Side-chain swaps in a nanobody against a YolD-like protein

The target was a YolD-like family protein from Bacillota.

Target sequence: MKEEDRGMKKWAPYKSLIEQGAALNKLRYQKNKIEKPKISNERAEEINSILSFYDNETLAIKYFKDGYLYWIEGKLDKIDPLFKCLEINKHTIAFKDIIEVIKK

Starting nanobody, numbered sequentially along the chain: EVQLLESGGGLVQPGGSLRLSCAASGRTDSIYFIGWFRQAPGKGREFVATINWIFGETYYGDSVKGRFTISRDNSKNTAYLQMNSLRAEDTAVYYCAAQVRGSRLITRPSGYKYWGQGTQVTVSS

Here is the predicted structure of the unmutated complex.
């Protein structure tokens, strides 16, 4: 949240302390964002191979979302070449946001 | 399940061209490869060409390399086989096939679960 810098609501101390904590957490979240990592051509080719020859193995996928990297594990429910995305454990991940794929 | 419908076969003179189409329907989000195989009378099914449905890489049998081109249109769920410089030995029933579980058996009929009914291509001598 970007709010005008009136800051915390000082006239309600207990609510103001909770709101100050939430504001600080939001600032840390924004501050800690990174740019999407670039991956090597070799990494991209390996990702494409694993997806192209996917045979219901469990995968661990590292992906970028809104400034952060996450891991998700599971079997693919869907690969969508039209929209260039996959589904894994009820998450939809665009191919462009995949950083690493590991077969388990 | 996936359903495949071939079209574009026919009679053509040697040196001529034909374009085959393979329209996929049903659970097309499960497709990994669409390939073409052909079968002449008294022979087994021969690998012709296949395309990676996800990333578009193409693979060809040695007998058609340089003469045939496989392509895809994901918005229409359709694969195409452009056949140029046709010869009498290209005469066959052409089948499209879909691989719906990832496998490196992309040049073998056993790697493909769903098959079209086939379309006849005849190159007159």
């Amino acid at each position: 949240m970007k709010e005008e810098d009136r800051g915390m609501k000082k006239w309600a101390p207990y609510k103001s302390l909770i709101e100050q904590g939430a504001a600080l957490n939001k600032l840390r979240y924004q501050k800690n964002k990174i740019e999407k990592p670039k991956i090597s051509n070799e990494r991209a080719e390996e990702i494409n191979s694993i997806l192209s020859f996917y045979d219901n193995e469990t995968l661990a996928i590292k992906y970028f979302k809104d400034g952060y990297l996450y891991w998700i594990e599971g079997k693919l429910d869907k690969i969508d070449p039209l929209f260039k995305c996959l589904e894994i454990n009820k998450h939809t991940i665009a191919f462009k946001d995949i950083i690493e794929v590991i077969k388990k | 399940e996936v359903q495949l419908l071939e079209s574009g076969g026919g009679l053509v003179q040697p040196g001529g061209s034909l374009r085959l189409s393979c329209a996929a329907s049903g659970r097309t989000d499960s497709i990994y490869f669409i390939g073409w195989f052909r079968q002449a009378p008294g022979k087994g099914r021969e690998f012709v060409a296949t395309i990676n449905w996800i990333f578009g890489e193409t693979y060809y049998g040695d007998s058609v390399k340089g003469r045939f081109t496989i392509s895809r249109d994901n918005s229409k769920n359709t694969a195409y086989l452009q056949m140029n410089s046709l010869r009498a030995e290209d005469t066959a029933v052409y089948y499209c096939a879909a691989q719906v579980r990832g496998s490196r058996l992309i040049t073998r009929p056993s790697g493909y679960k769903y098959w079209g009914q086939g379309t006849q291509v005849t190159v007159s001598s």

All structures and binding outcomes here were predicted by computer, and none was measured.

The first variant combined F55L in CDR2 with R104H in CDR3, and its predicted affinity was lower than that of the starting design. Originally, binder F55 lay against target N48, L51 and F95, while binder R104 rested on target F53. The variant could not be placed on the target with confidence, so its new contacts were unknown. Leucine lacks the broad face of a ring and histidine lacks the reach of arginine, so either swap could have been responsible. The starting design remained the template, the best design so far and the basis for the next variant.

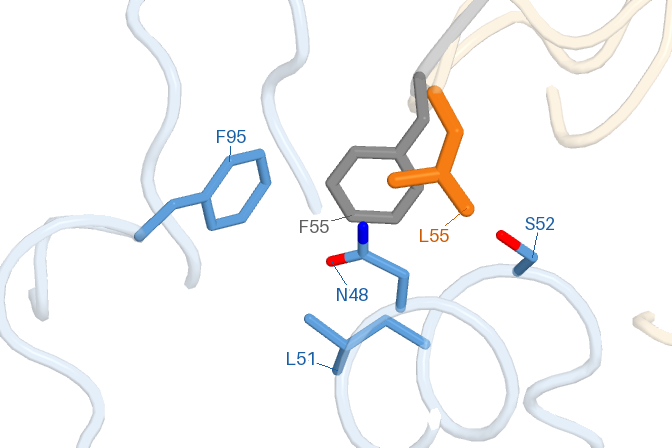
F55L near target N48, L51, S52 and F95, with the variant overlaid on the template's pose, the old side chain gray, the new one orange and target residues blue. In every panel, a dashed line is a polar contact in that particular model; some don't hold up in repeat predictions, and the text doesn't count them.

With R101G in CDR3, predicted affinity fell. Binder R101 had leaned against target D55 and formed a salt bridge with it, and the glycine variant had no reliable pose. Glycine removes both the positive charge and the side chain that delivers it, so the lost pairing was a likely cause.

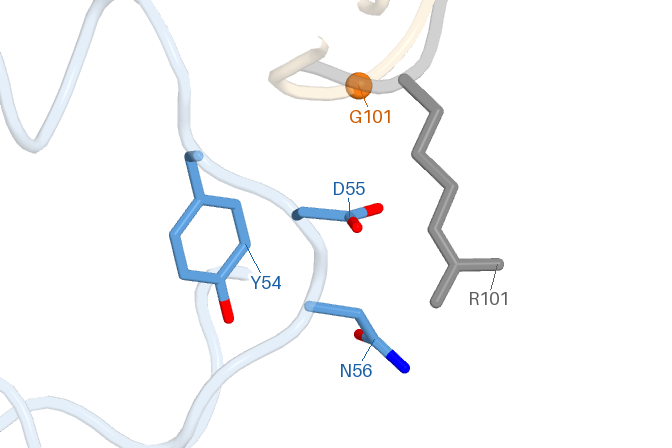
R101G beside target Y54, D55 and N56, superimposed on the template's pose.

F55W scored below the template. The snug contact of binder F55 with target N48, L51 and F95 gave way to an uncertain placement. Tryptophan is also aromatic, but its larger double ring may have been too much for this largely nonpolar patch.

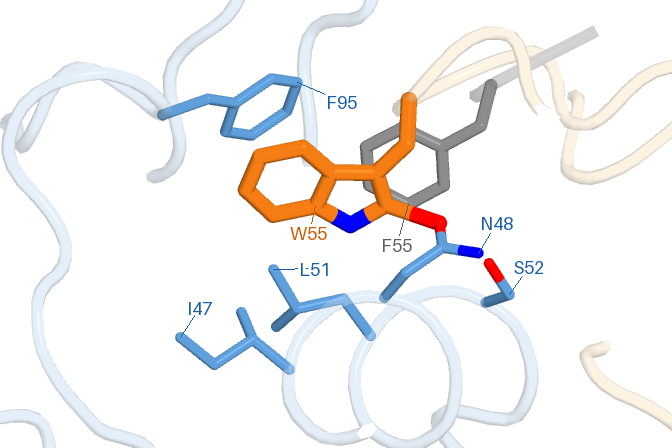
F55W among target I47, N48, L51, S52 and F95.

The CDR3 swap T107N lowered predicted affinity. Binder T107 had made no lasting contact with the target, yet the variant could not be positioned reliably. The contacts did not explain this result, although a residue outside the interface can influence the shape of its loop.

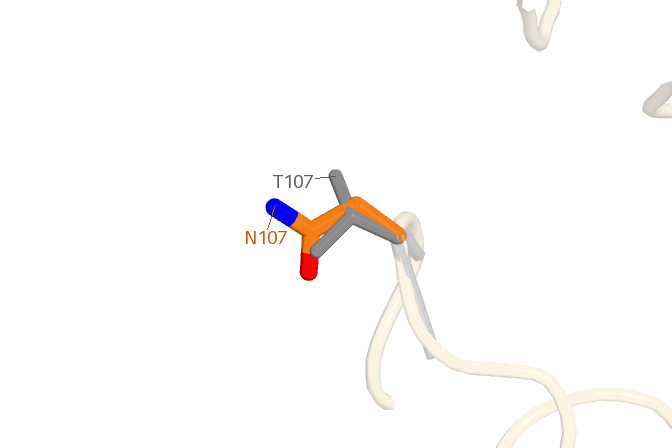
T107N overlaid on the template's pose, with no target residue near enough to draw.

Predicted affinity was lower with S103P, also in CDR3. Binder S103 had only grazed target F53, and the variant's binding geometry was unresolved. Proline restricts the backbone and removes its amide hydrogen. That may have mattered here, because the neighboring binder G102 made a backbone hydrogen bond with the backbone of target Y54.

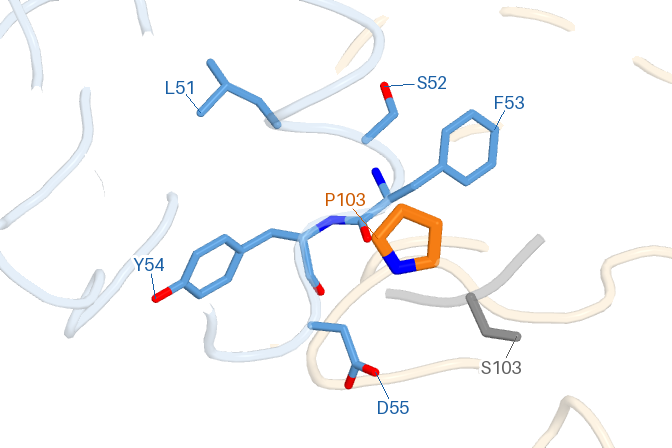
S103P near target L51, S52, F53, Y54 and D55, superimposed on the template's pose.

Y32N, in CDR1, scored below the template. Binder Y32 had rested on target S52 and I79, whereas the asparagine variant yielded no trustworthy complex. A short polar side chain probably offered too little reach and nonpolar surface to replace those contacts.

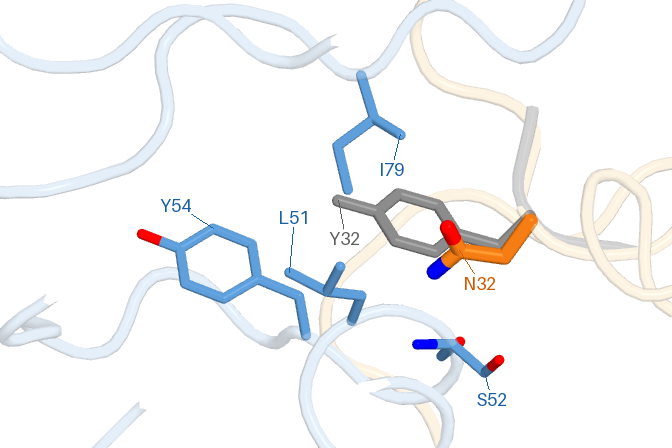
Y32N near target L51, S52, Y54 and I79, overlaid on the template's pose.

For F55Y, predicted affinity fell, and the model left the nanobody's placement in doubt. Tyrosine differs from phenylalanine only by a hydroxyl group. Against target N48, L51 and F95, where the original ring sat, that group may have lacked either room or a hydrogen-bonding partner.

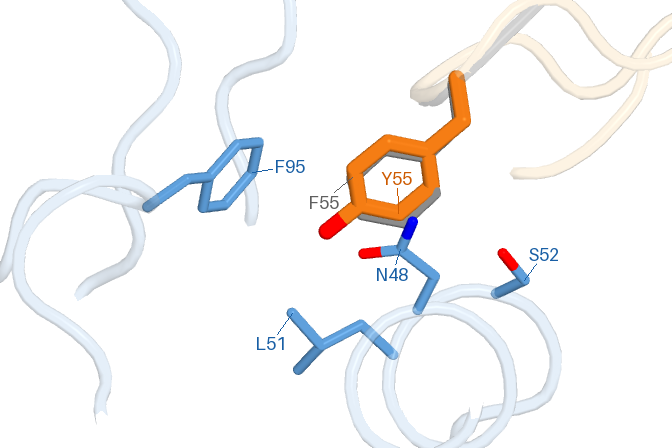
F55Y beside target N48, L51, S52 and F95, superimposed on the template's pose.

The CDR3 pair R101N and I106V gave a lower predicted affinity. Binder R101 had supplied the salt bridge to target D55, while binder I106 had merely brushed target F53. No dependable pose emerged for the variant. Asparagine is short and neutral, so the result agreed with R101G in suggesting a need for the charge, but the valine's share could not be separated.

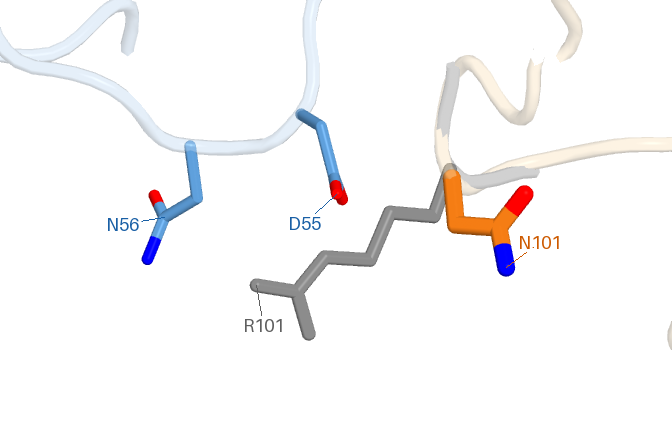
R101N beside target D55 and N56, overlaid on the template's pose.

R104N scored below the template. Binder R104 had lain against target F53, and with asparagine the complex was no longer well defined. Arginine can lay its long chain and flat, charged tip along an aromatic ring, an arrangement that asparagine was probably too short to reproduce.

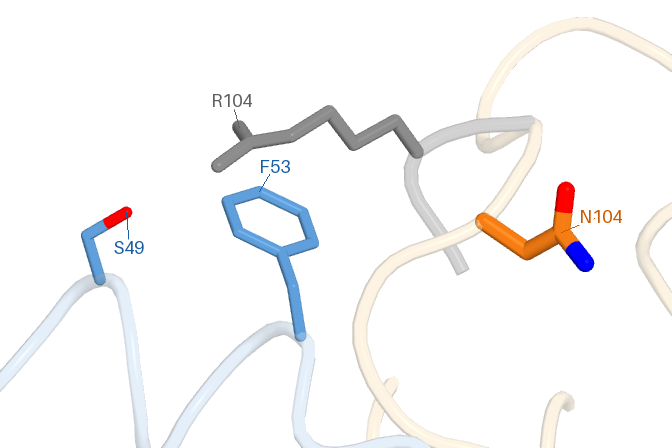
R104N near target S49 and F53, superimposed on the template's pose.

With Y32K, predicted affinity rose sharply. The binder's tyrosine had contacted target S52 and I79, while the lysine settled against target Y54. Lysine has a slender, flexible hydrocarbon chain that can lie along a ring while its charged end stays in water. Given the earlier result with asparagine, length combined with flexibility seemed a better explanation than simply removing the tyrosine. This variant became the template.

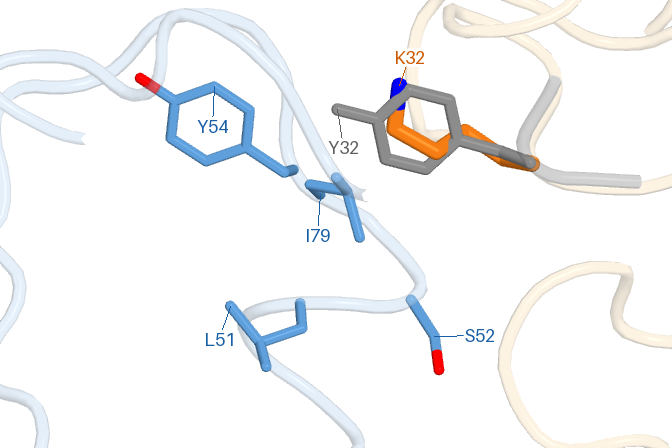
Y32K among target L51, S52, Y54 and I79.

I54Y, in CDR2, scored far below the new template. Binder I54 had nestled against target I79 and F95, but the tyrosine variant could not be placed reliably. A compact aliphatic side chain suits such a hydrophobic spot, and a longer ring with a polar tip probably fitted it poorly.

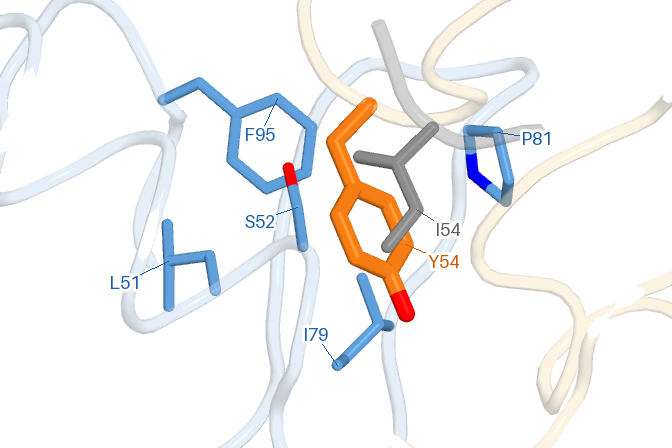
I54Y near target L51, S52, I79, P81 and F95.

Predicted affinity fell steeply with F55Q. The ring that had covered target N48, L51 and F95 became a flexible polar amide, and the pose became uncertain. Glutamine is a poor partner for leucine and phenylalanine side chains. Together with the tryptophan and tyrosine variants, this suggested that the site was selective for both shape and nonpolar character.

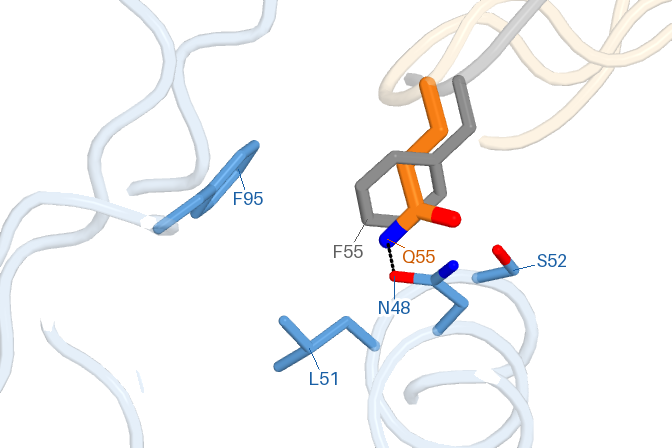
F55Q beside target N48, L51, S52 and F95.

The CDR2 swap E57N had a lower predicted affinity than the template. Neither the glutamate nor the asparagine at binder position 57 touched the target consistently. The swap removed a negative charge, but the contacts offered no explanation for the drop.

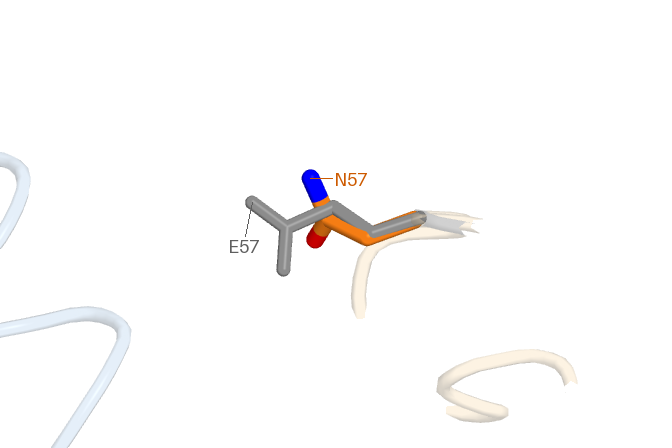
E57N, with no target residue close enough to be shown.

F33Y in CDR1, made together with G102Q in CDR3, scored far below the template. Binder F33 had pressed against target F53, and binder G102 had made the backbone hydrogen bond with target Y54. The variant's contacts could not be established. The added hydroxyl may have disturbed the aromatic contact, or glutamine may have crowded a close backbone approach that glycine allowed. Neither swap was tested alone.

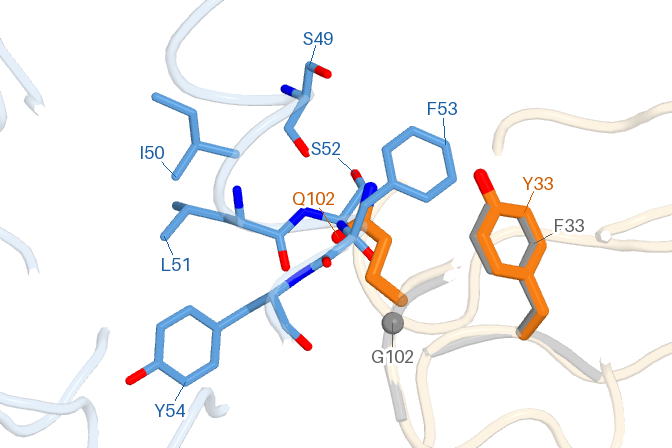
G102Q and F33Y near target S49, I50, L51, S52, F53 and Y54, overlaid on the template's pose.

When K32W was combined with P109L in CDR3, predicted affinity was much lower. Binder K32 had lain along target Y54, whereas binder P109 had no persistent target contact. The variant did not settle into a reliable pose. A bulky ring at position 32 may have undone the fit of the slender lysine, but losing the proline could also have altered the loop.

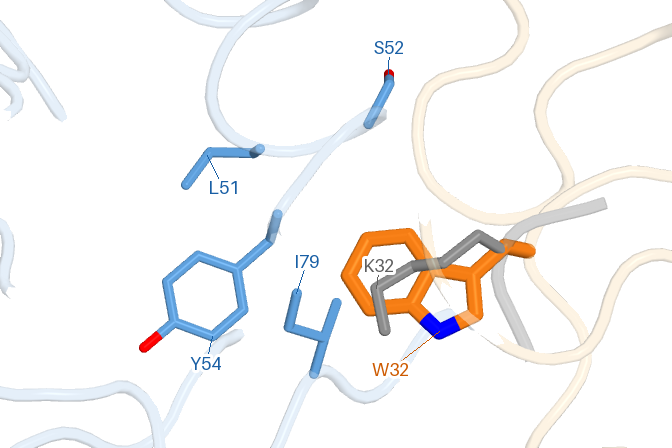
K32W among target L51, S52, Y54 and I79.

With D29F in CDR1 and G111A in CDR3, predicted affinity rose. Binder D29 had made only glancing contact with target K78 and I79. The phenylalanine lay against target K78 and D80, and its backbone formed a hydrogen bond with the backbone of target I79. Binder S75, in the framework, also gained a contact with target L82, while binder position 111 made no steady contact before or after. The ring plausibly helped by covering this target strand and removing a negative charge near target D80, although a contribution from the alanine could not be excluded. Both swaps were carried forward.

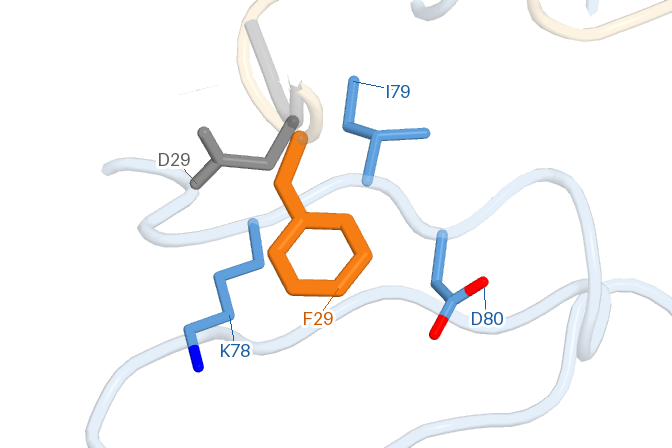
D29F beside target K78, I79 and D80.

That variant was the best design overall. It carried D29F, Y32K and G111A, had a confidently modelled interface, and its predicted affinity was far higher than that of the starting nanobody.

Final sequence: EVQLLESGGGLVQPGGSLRLSCAASGRTFSIKFIGWFRQAPGKGREFVATINWIFGETYYGDSVKGRFTISRDNSKNTAYLQMNSLRAEDTAVYYCAAQVRGSRLITRPSAYKYWGQGTQVTVSS

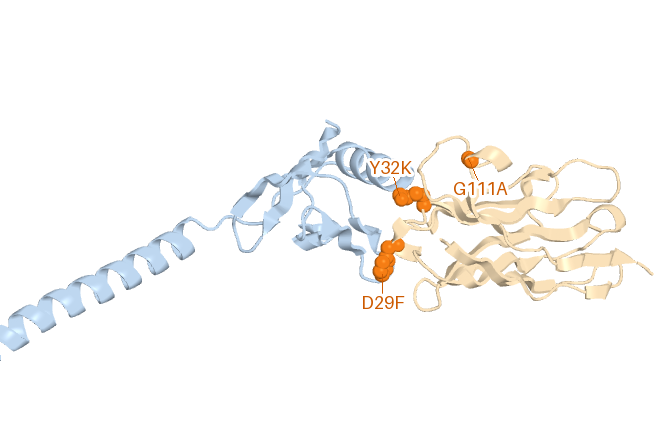
The whole final complex, with the target pale blue, the binder pale orange and the side chains that differ from the start as orange spheres.

The predictions favored a binder with closely fitted nonpolar side chains in CDR2: isoleucine at binder position 54 against target I79 and F95, and phenylalanine at binder position 55 against target N48, L51 and F95. Between these and CDR3, the best design kept binder F33 on target F53 and a hydrogen bond from binder N52 to target S52, though neither was tested in isolation. In CDR3, long, positively charged side chains were preferred. Binder R101 paired with target D55, and binder R104 lay on target F53 and, in the final model, hydrogen-bonded to target S49. Binder G102 supplied a backbone link to target Y54.

In CDR1, the clearest predicted gain came from lysine at binder position 32, which in the final model touched both target Y54 and I79. Phenylalanine at binder position 29, favored alongside A111, extended the interface along target K78 to D80, with the binder's framework N74 and S75 meeting the target loop at P81 and L82. The predictions argued against larger or more polar residues at binder positions 54 and 55, shortening either arginine, asparagine at position 32 and proline at position 103. They also discouraged treating residues outside the interface as free to change, since swaps at binder E57 and T107 each lowered predicted affinity.